Antibody mutations at the surface of a bacterial Lcl C-terminal domain

The surface covered by this antibody is a patch of beta strands and neighbouring loops, where exposed tyrosines and valines lie among charged side chains. It belongs to a bacterial Lcl C-terminal domain-containing protein.

Target sequence: MEERFIVEKDKVVLDKQTGLMWQRGASTDRIVWKDGFEYIQKLNADNFGGYIDWRYPTKEELASLIVPDENRISGLYIDPVFEKQRNCWSSTQCEGHGHQACYADFYYGDMYVVEENYANFFVRAVRTGNGD

Starting antibody Fv: VH: QVQLVQSGAEVKKPGSSVKVSCKASGYTFTSYLISWVRQAPGQGLEWMGRIMPFNGDTNYAQKFQGRVTITADKSTSTAYMELSSLRSEDTAVYYCARPFNPSDDEPPEYYWGQGTTVTVSS VL: QSVLTQPPSASGTPGQRVTISCSGSSSNIGRNKINWYQQLPGTAPKLLIYDNNKRARGVPDRFSGSKSGTSASLAISGLQSEDEADYYCAAFYRRTHYEVFGGGIKLTVL

Predicted complex (target, then binder):
Amino acid sequence: MEERFIVEKDKVVLDKQTGLMWQRGASTDRIVWKDGFEYIQKLNADNFGGYIDWRYPTKEELASLIVPDENRISGLYIDPVFEKQRNCWSSTQCEGHGHQACYADFYYGDMYVVEENYANFFVRAVRTGNGD
Amino acid sequence: QVQLVQSGAEVKKPGSSVKVSCKASGYTFTSYLISWVRQAPGQGLEWMGRIMPFNGDTNYAQKFQGRVTITADKSTSTAYMELSSLRSEDTAVYYCARPFNPSDDEPPEYYWGQGTTVTVSS
Amino acid sequence: QSVLTQPPSASGTPGQRVTISCSGSSSNIGRNKINWYQQLPGTAPKLLIYDNNKRARGVPDRFSGSKSGTSASLAISGLQSEDEADYYCAAFYRRTHYEVFGGGIKLTVL
Repeated sequence: MEERFIVEKDKVVLDKQTGLMWQRGASTDRIVWKDGFEYIQKLNADNFGGYIDWRYPTKEELASLIVPDENRISGLYIDPVFEKQRNCWSSTQCEGHGHQACYADFYYGDMYVVEENYANFFVRAVRTGNGD
Repeated sequence: QVQLVQSGAEVKKPGSSVKVSCKASGYTFTSYLISWVRQAPGQGLEWMGRIMPFNGDTNYAQKFQGRVTITADKSTSTAYMELSSLRSEDTAVYYCARPFNPSDDEPPEYYWGQGTTVTVSS
Repeated sequence: QSVLTQPPSASGTPGQRVTISCSGSSSNIGRNKINWYQQLPGTAPKLLIYDNNKRARGVPDRFSGSKSGTSASLAISGLQSEDEADYYCAAFYRRTHYEVFGGGIKLTVL
């Protein structure tokens, strides 16, 4: 059996399908979209998981975590190795009306847009994994 | 104030098409999806399909696949539902709705248009 | 014919508790969240209950929903004359926002 996700030190998840590494959890609180950039800076300053190159995921990167089938225990469309944050921001501002940002809703299992100052969601950081 | 205002009633012949409009106001159109539901006289509710206005992605009920086309015009904040090859059993009230579920902290607000009566008769 | 089965009608008297049922299968009710809608004569439907048992905004707590196995129920306590309406259950497929509606039940308040 080939496992897609490998958990490292209970904090970091390697996605073997994309080569990306993810925070297993997310920001402690829901935050407005713009504050996500400060969250990433703090994560790198703290050497989270032993890494200093964390970044705010794009909508495409974040969408790659949405799985076809909901987990029967969590009720979410994300692998259960991840913590159960329902809504996560992407760094991507979406086209159309200004000041909108894209986010994942793992309860619905899709990507959505909202006014960036209106909603408060979690941020789950990403990094490009090693080519080892 | 969220409001969905639909186009007026239509009388159509079998084999023709109808296009119903749903103009949204009072919210950011691209942040919420639009669903279409119909109700034949004296009958129950029937889900037809939905659109994500920010990117145009759609899903249709299998019964309507191939006959229904749902579109959105971001510049006018208007969704459209077009049903082709009309039959007498397509006579119904057609509703647009904004069924977006809110965050964990708030109960949802669910908005419906006033309905558009489409009558198909020969 | 509706995939979800509701009795065609029910009745109650003011102040009583009425339970409205919705029956389905493991593939619809068993695997999905259930919504409940109220439709007053000549109006669009109104969401009452979502996620099996959560009340929509502005819905009084005398409305409650539940789900067990392949069946769902809407309970109305303290029945009022304005509760006379059609009630629909729906299995909600979250990924697509597809809904499978029951046939509806007409509630008469005597």

All structures here are computed, and every verdict on binding rests on a prediction rather than a measurement. Antibody residues carry H: for the heavy chain or L: for the light chain and are numbered sequentially along each. Residues without a prefix belong to the target. Each variant is made from, and compared with, the best design so far, called the incumbent.

1. What happens with H:F100Y, H:P102Y and L:H97N, where H:F100 rests against Y112, the H:P102 backbone hydrogen-bonds to R86, and L:H97 touches Y108 and hydrogen-bonds to Y112? The variant underperforms in silico. The model cannot place it reliably, so its contacts are unknown. Changing both CDR3 loops may disturb the fit around the target tyrosines, but no single mutation can be blamed.

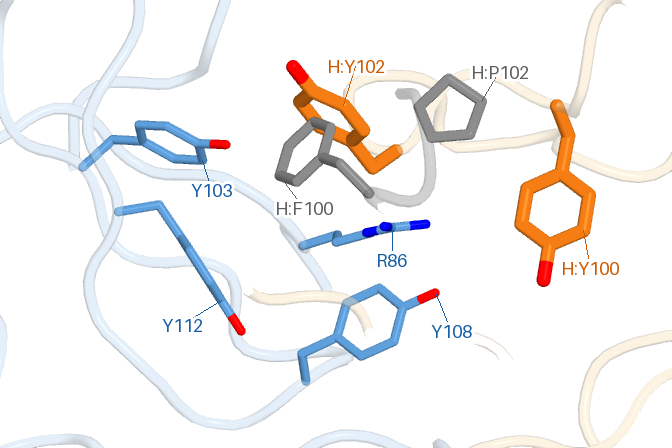
H:P102Y and H:F100Y near R86, Y103, Y108 and Y112, with old side chains gray, new ones orange and target residues blue. Only one of the repeated predictions is pictured each time, with dashes for its possible hydrogen bonds; the text follows the consensus of the predictions, so the two can differ.

2. How do H:N101Q and L:D51L fare, given hydrogen bonds from the H:N101 backbone to Y108 and from L:D51, in CDR-L2, to Y107? Predicted binding is much weaker, and no dependable complex emerges. Leucine cannot make aspartate's side-chain hydrogen bond, a plausible cost, although the longer glutamine may also contribute.

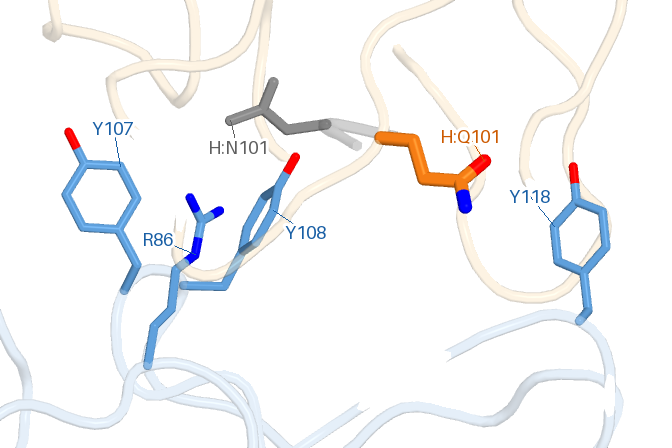
H:N101Q with R86, Y107, Y108 and Y118.

3. What about H:F29M, H:F100Y and L:D51N, replacing residues that respectively have no steady contact, lean on Y112 and hydrogen-bond to Y107? This variant scores far below the incumbent. Its position on the target is uncertain. Both replacements of L:D51 remove a negative charge, which hints that the carboxylate matters, though neither is tested alone.

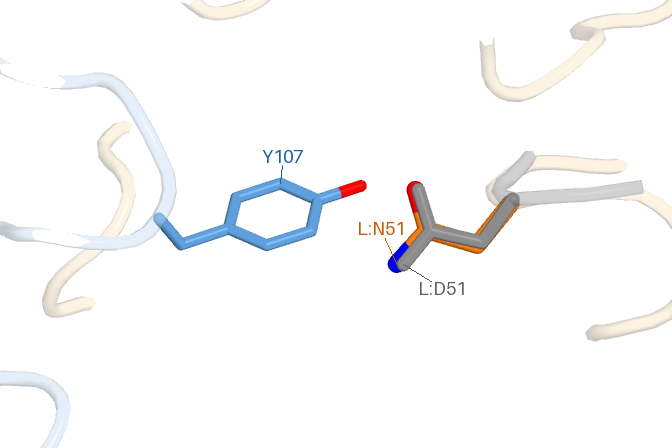
L:D51N beside Y107, with the variant overlaid on the earlier design's pose.

4. H:S31 touches V114 and hydrogen-bonds to the V113 backbone, while H:F100 lies against Y112, so what follows from H:S31M and H:F100L? By the model, the antibody is much less likely to bind. There is no trustworthy structure to inspect. Methionine lacks serine's hydroxyl and leucine lacks an aromatic ring, so either could loosen the hold on this strand.

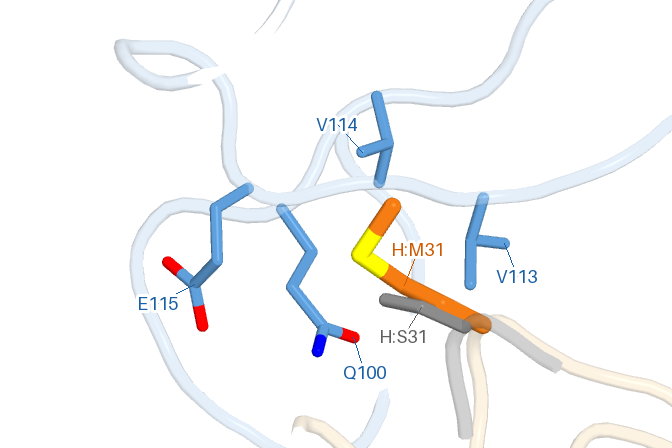
H:S31M superimposed on the earlier design's pose, near Q100, V113, V114 and E115.

5. What comes of H:M52K, H:F54Y and H:F100Y, when all three original residues contact Y112 and H:F54 also meets M111 and V113? The variant outperforms in silico and becomes the incumbent. In CDR-H2, H:K52 forms a salt bridge with D110, and both it and H:Y54 hydrogen-bond to the M111 backbone. H:Y54 still lies against Y112 and V113, while H:Y100 only grazes Y108. Pairing the strand's charge and exposed backbone with polar groups probably improves on purely nonpolar contact, though the three mutations share the credit.

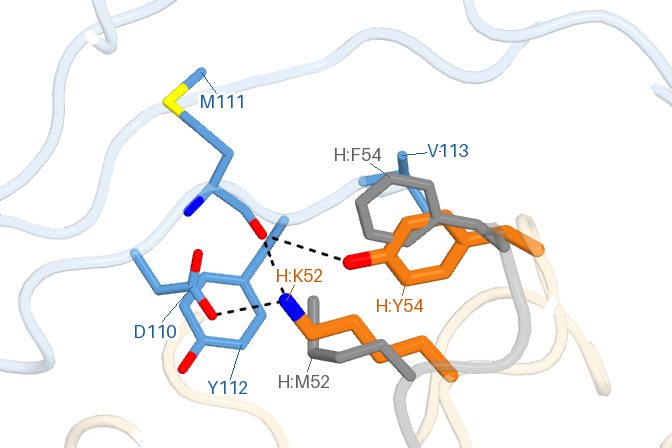
H:F54Y and H:M52K alongside D110, M111, Y112 and V113.

6. With H:S31 now hydrogen-bonded to Q100 and L:N32 making no lasting contact, what do H:S31T and L:N32R do? The pair is predicted to be helpful and is carried forward. H:T31 keeps the bond and adds contact with V114. L:R32 only brushes E70 and Y77, but its CDR-L1 neighbour L:R31 gains salt bridges to D69 and E70, while approaching the like-charged R72. L:R94 loses its bridge to E70. The gain may come from threonine's methyl group, extra positive charge near an acidic loop, or both.

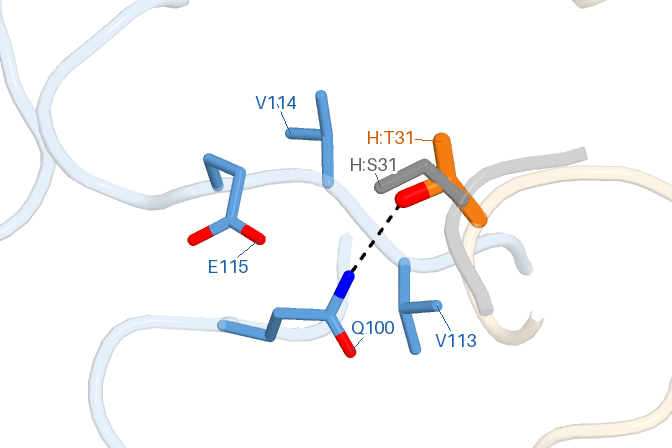
H:S31T among Q100, V113, V114 and E115.

7. How does the design respond to H:L33W and L:R94K, where H:L33 touches Y112, and L:R94 lies against Y107 and Y108 while hydrogen-bonding to G75 and Y107? It underperforms by a wide margin in silico. H:W33 contacts D110 and Y112, and L:K94 keeps most of arginine's contacts and bridges to E70. However, H:K52 loses its bond to M111, and L:R31 loses its salt bridges. Bulky tryptophan may crowd H:K52, and the new lysine may compete for E70.

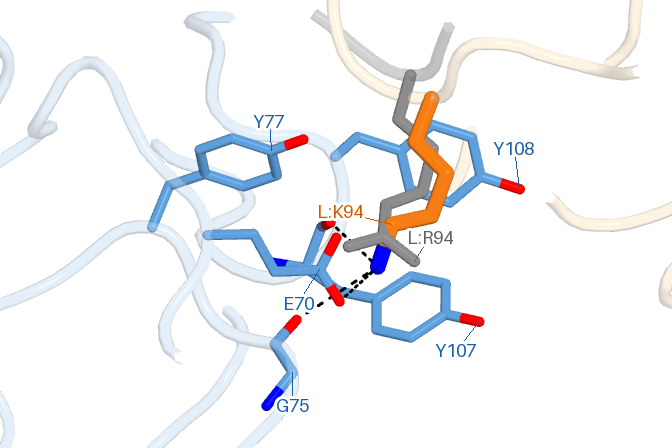
L:R94K with E70, G75, Y77, Y107 and Y108.

8. What if H:T31S, at the contact with Q100 and V114, accompanies L:R94F, at the contact with G75, Y107 and Y108? Predicted binding is far weaker, with no convincing placement on the target. A phenyl ring cannot supply arginine's charge or hydrogen bonds, which makes it the likelier cause, since earlier incumbents accommodate H:S31.

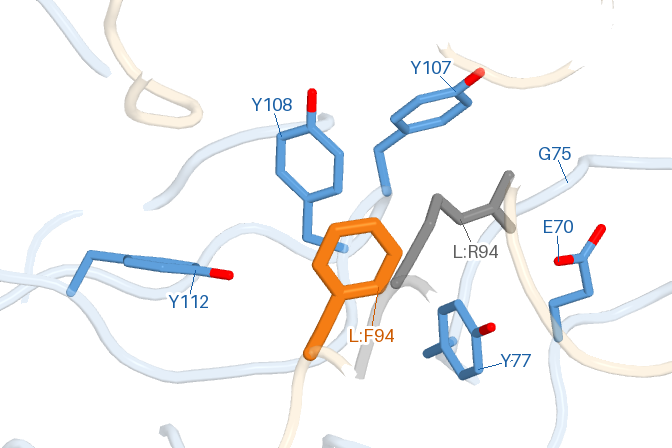
L:R94F near E70, G75, Y77, Y107, Y108 and Y112.

9. H:S103 skims Y103, V114 and F121, and L:R95 rests on Y77 and G109 while bonding to the Y108 and G109 backbones, so what do H:S103N and L:R95K change? They are predicted to be harmless but bring no clear gain, and the incumbent stays. H:N103 hydrogen-bonds to D105 and touches F121, while L:K95 retains the Y77 contact and G109 bond. Losses elsewhere, including the bridge from L:R31 to D69, may offset the additions.

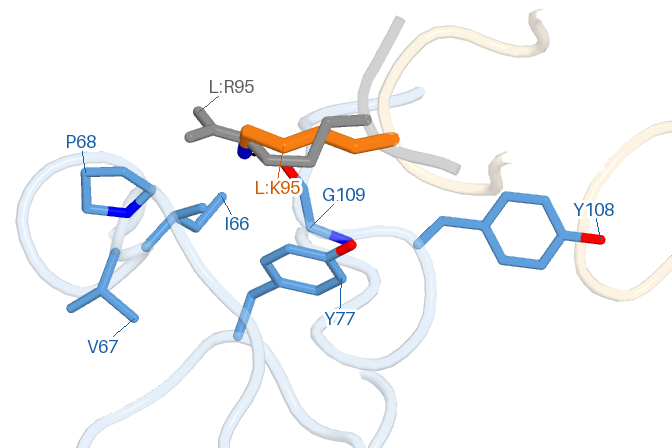
L:R95K with I66, V67, P68, Y77, Y108 and G109.

10. What is the effect of H:Y54F, H:N101H and L:K33Y, where H:Y54 now contacts C94 and V113, H:N101 hydrogen-bonds to Y103, and L:K33 scarcely reaches Y107? The variant scores below the incumbent. H:F54 meets Y112 and V113, H:H101 touches Y112, and L:Y33 hydrogen-bonds to E70, but L:R31 loses its bridges to D69 and E70. Poorer charge pairing with that loop could outweigh the new contacts.

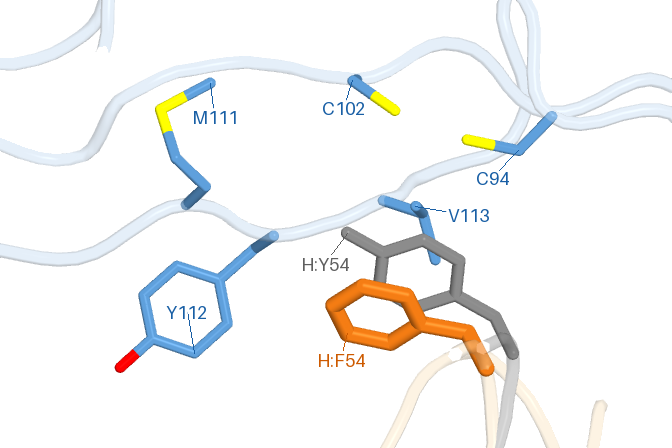
H:Y54F near C94, C102, M111, Y112 and V113.

11. Where do H:T31S, H:Y54F and L:R94P lead, given that H:T31 meets Q100 and V114, H:Y54 meets C94 and V113, and L:R94 meets G75, Y107 and Y108? The combination is predicted to be harmful. H:S31 makes only faint contact, H:F54 lies against Y112 and V113, and L:P94 touches Y77 and Y108 without arginine's hydrogen bonds. Those missing bonds are a plausible cause, though the heavy-chain mutations may add to the cost.

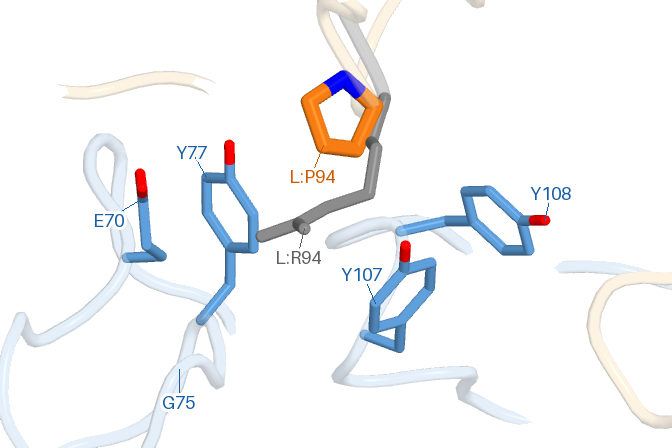
L:R94P beside E70, G75, Y77, Y107 and Y108.

12. How do H:T30Q and H:S103L compare with a threonine that hydrogen-bonds to Q100 and a serine that just reaches Y103, V114 and F121? The model finds this variant less likely to bind. H:L103 settles against those nonpolar side chains, while H:Q30 touches Q100 without bonding to it. Threonine's shorter reach may suit that hydrogen bond, and the added packing apparently does not compensate.

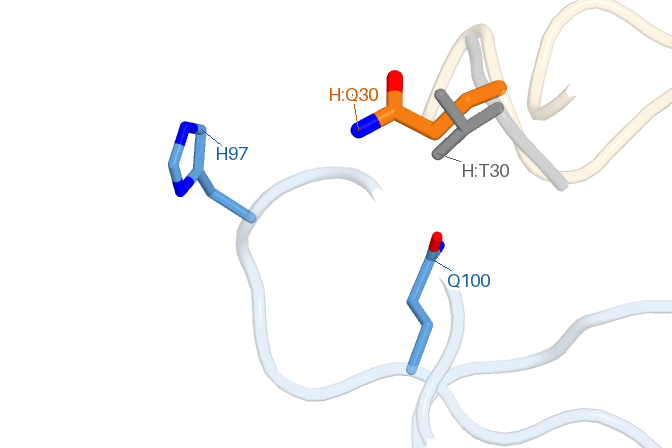
H:T30Q with target residues H97 and Q100.

13. What results when H:N101H replaces a hydrogen-bond partner of Y103, and L:R94F replaces the arginine engaging G75, Y107 and Y108? The variant scores far below the incumbent, and the model settles on no reliable arrangement. The resemblance to variant 8 points toward L:R94F, although histidine is not cleared.

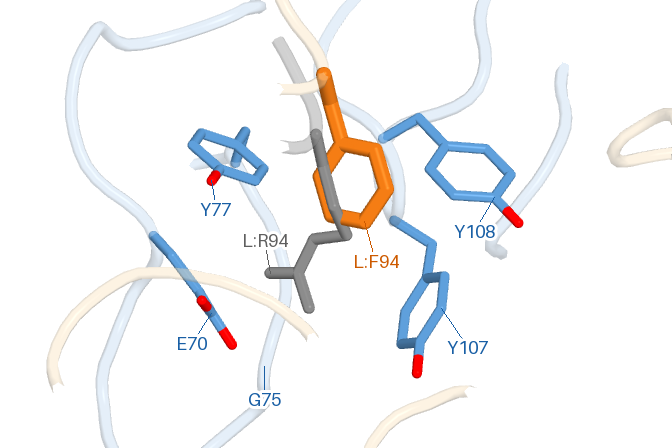
L:R94F among E70, G75, Y77, Y107 and Y108.

14. Within CDR-H1, what happens with H:T31S and H:L33P, where threonine contacts Q100 and V114 and leucine rests on Y112? Predicted binding is stronger, making this the new incumbent. H:S31 hydrogen-bonds to the V113 backbone, and H:P33 keeps the Y112 contact. Elsewhere, H:K52 comes against Y112 and H:Y100 gains hydrogen bonds to Y103 and D105, while H:P102 gives up some packing. Compact, rigid proline may let neighbouring loops seat differently, but its effect cannot be separated from serine's.

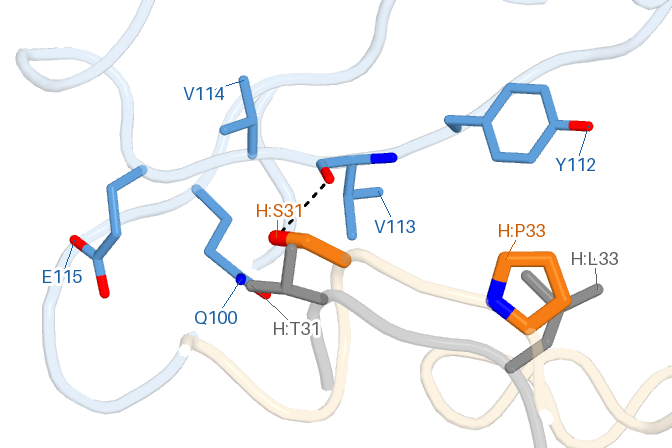
H:T31S and H:L33P with Q100, Y112, V113, V114 and E115.

15. What do H:Y100F and L:R94F do, when H:Y100 bonds to Y103 and D105 beside Y108 and Y112, and L:R94 bridges to E70 while engaging G75, Y107 and Y108? They are predicted to be very harmful, leaving no credible bound structure. Both keep bulk but remove polar groups, suggesting that shape alone is insufficient at one or both sites.

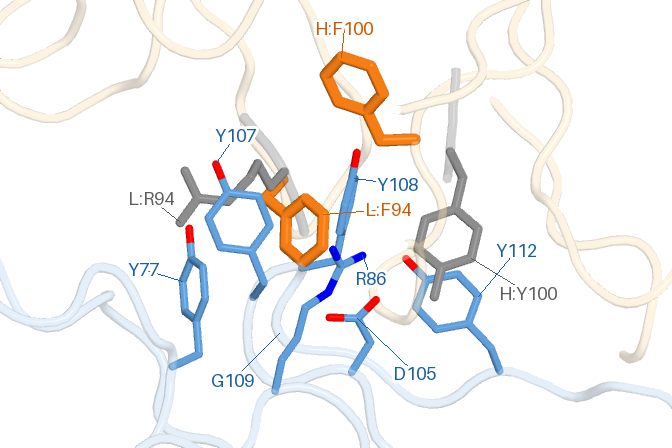
L:R94F and H:Y100F overlaid on the earlier design's pose, with Y77, R86, D105, Y107, Y108, G109 and Y112.

The best design overall is variant 14, which far outperforms the start in silico and has a confidently predicted interface. It carries H:L33P, H:M52K, H:F54Y, H:F100Y and L:N32R, with H:S31 restored.

Final sequence: VH: QVQLVQSGAEVKKPGSSVKVSCKASGYTFTSYPISWVRQAPGQGLEWMGRIKPYNGDTNYAQKFQGRVTITADKSTSTAYMELSSLRSEDTAVYYCARPYNPSDDEPPEYYWGQGTTVTVSS VL: QSVLTQPPSASGTPGQRVTISCSGSSSNIGRRKINWYQQLPGTAPKLLIYDNNKRARGVPDRFSGSKSGTSASLAISGLQSEDEADYYCAAFYRRTHYEVFGGGIKLTVL

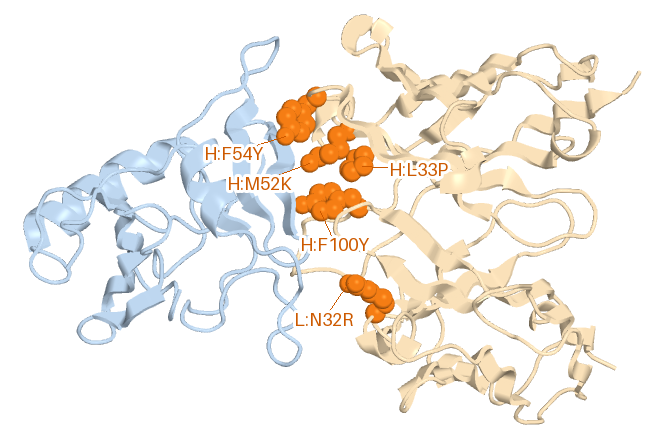
The whole final complex, with the target pale blue, the binder pale orange and side chains that differ from the start as orange spheres.

The predictions favor a binder that combines packing against this target's tyrosines with well-placed polar groups. Along the strand from D110 to V113, that means a positive H:K52 for D110, a tyrosine at H:54 for V113 and the M111 backbone, and a compact H:P33 against Y112. Small hydroxyl side chains at H:30 and H:31 suit Q100 and the nearby backbone. In CDR-H3, H:Y100 offers a ring to Y108 and Y112 and hydrogen bonds to Y103 and D105. The acidic H:D104 and H:D105, never varied, pair with R30, and H:D104 also with R86.

On the light chain, the predictions favor arginine at L:94 for E70 and the G75 and Y107 backbones, aspartate at L:51 for Y107, and arginine or lysine at L:95 against Y77. The rings of L:F92 and L:H97 cover Y108. The predictions discourage replacing L:R94, especially with phenylalanine, neutralizing L:D51, or putting large side chains at H:31 or H:33. Because every variant combines mutations, these preferences for individual positions remain inferences.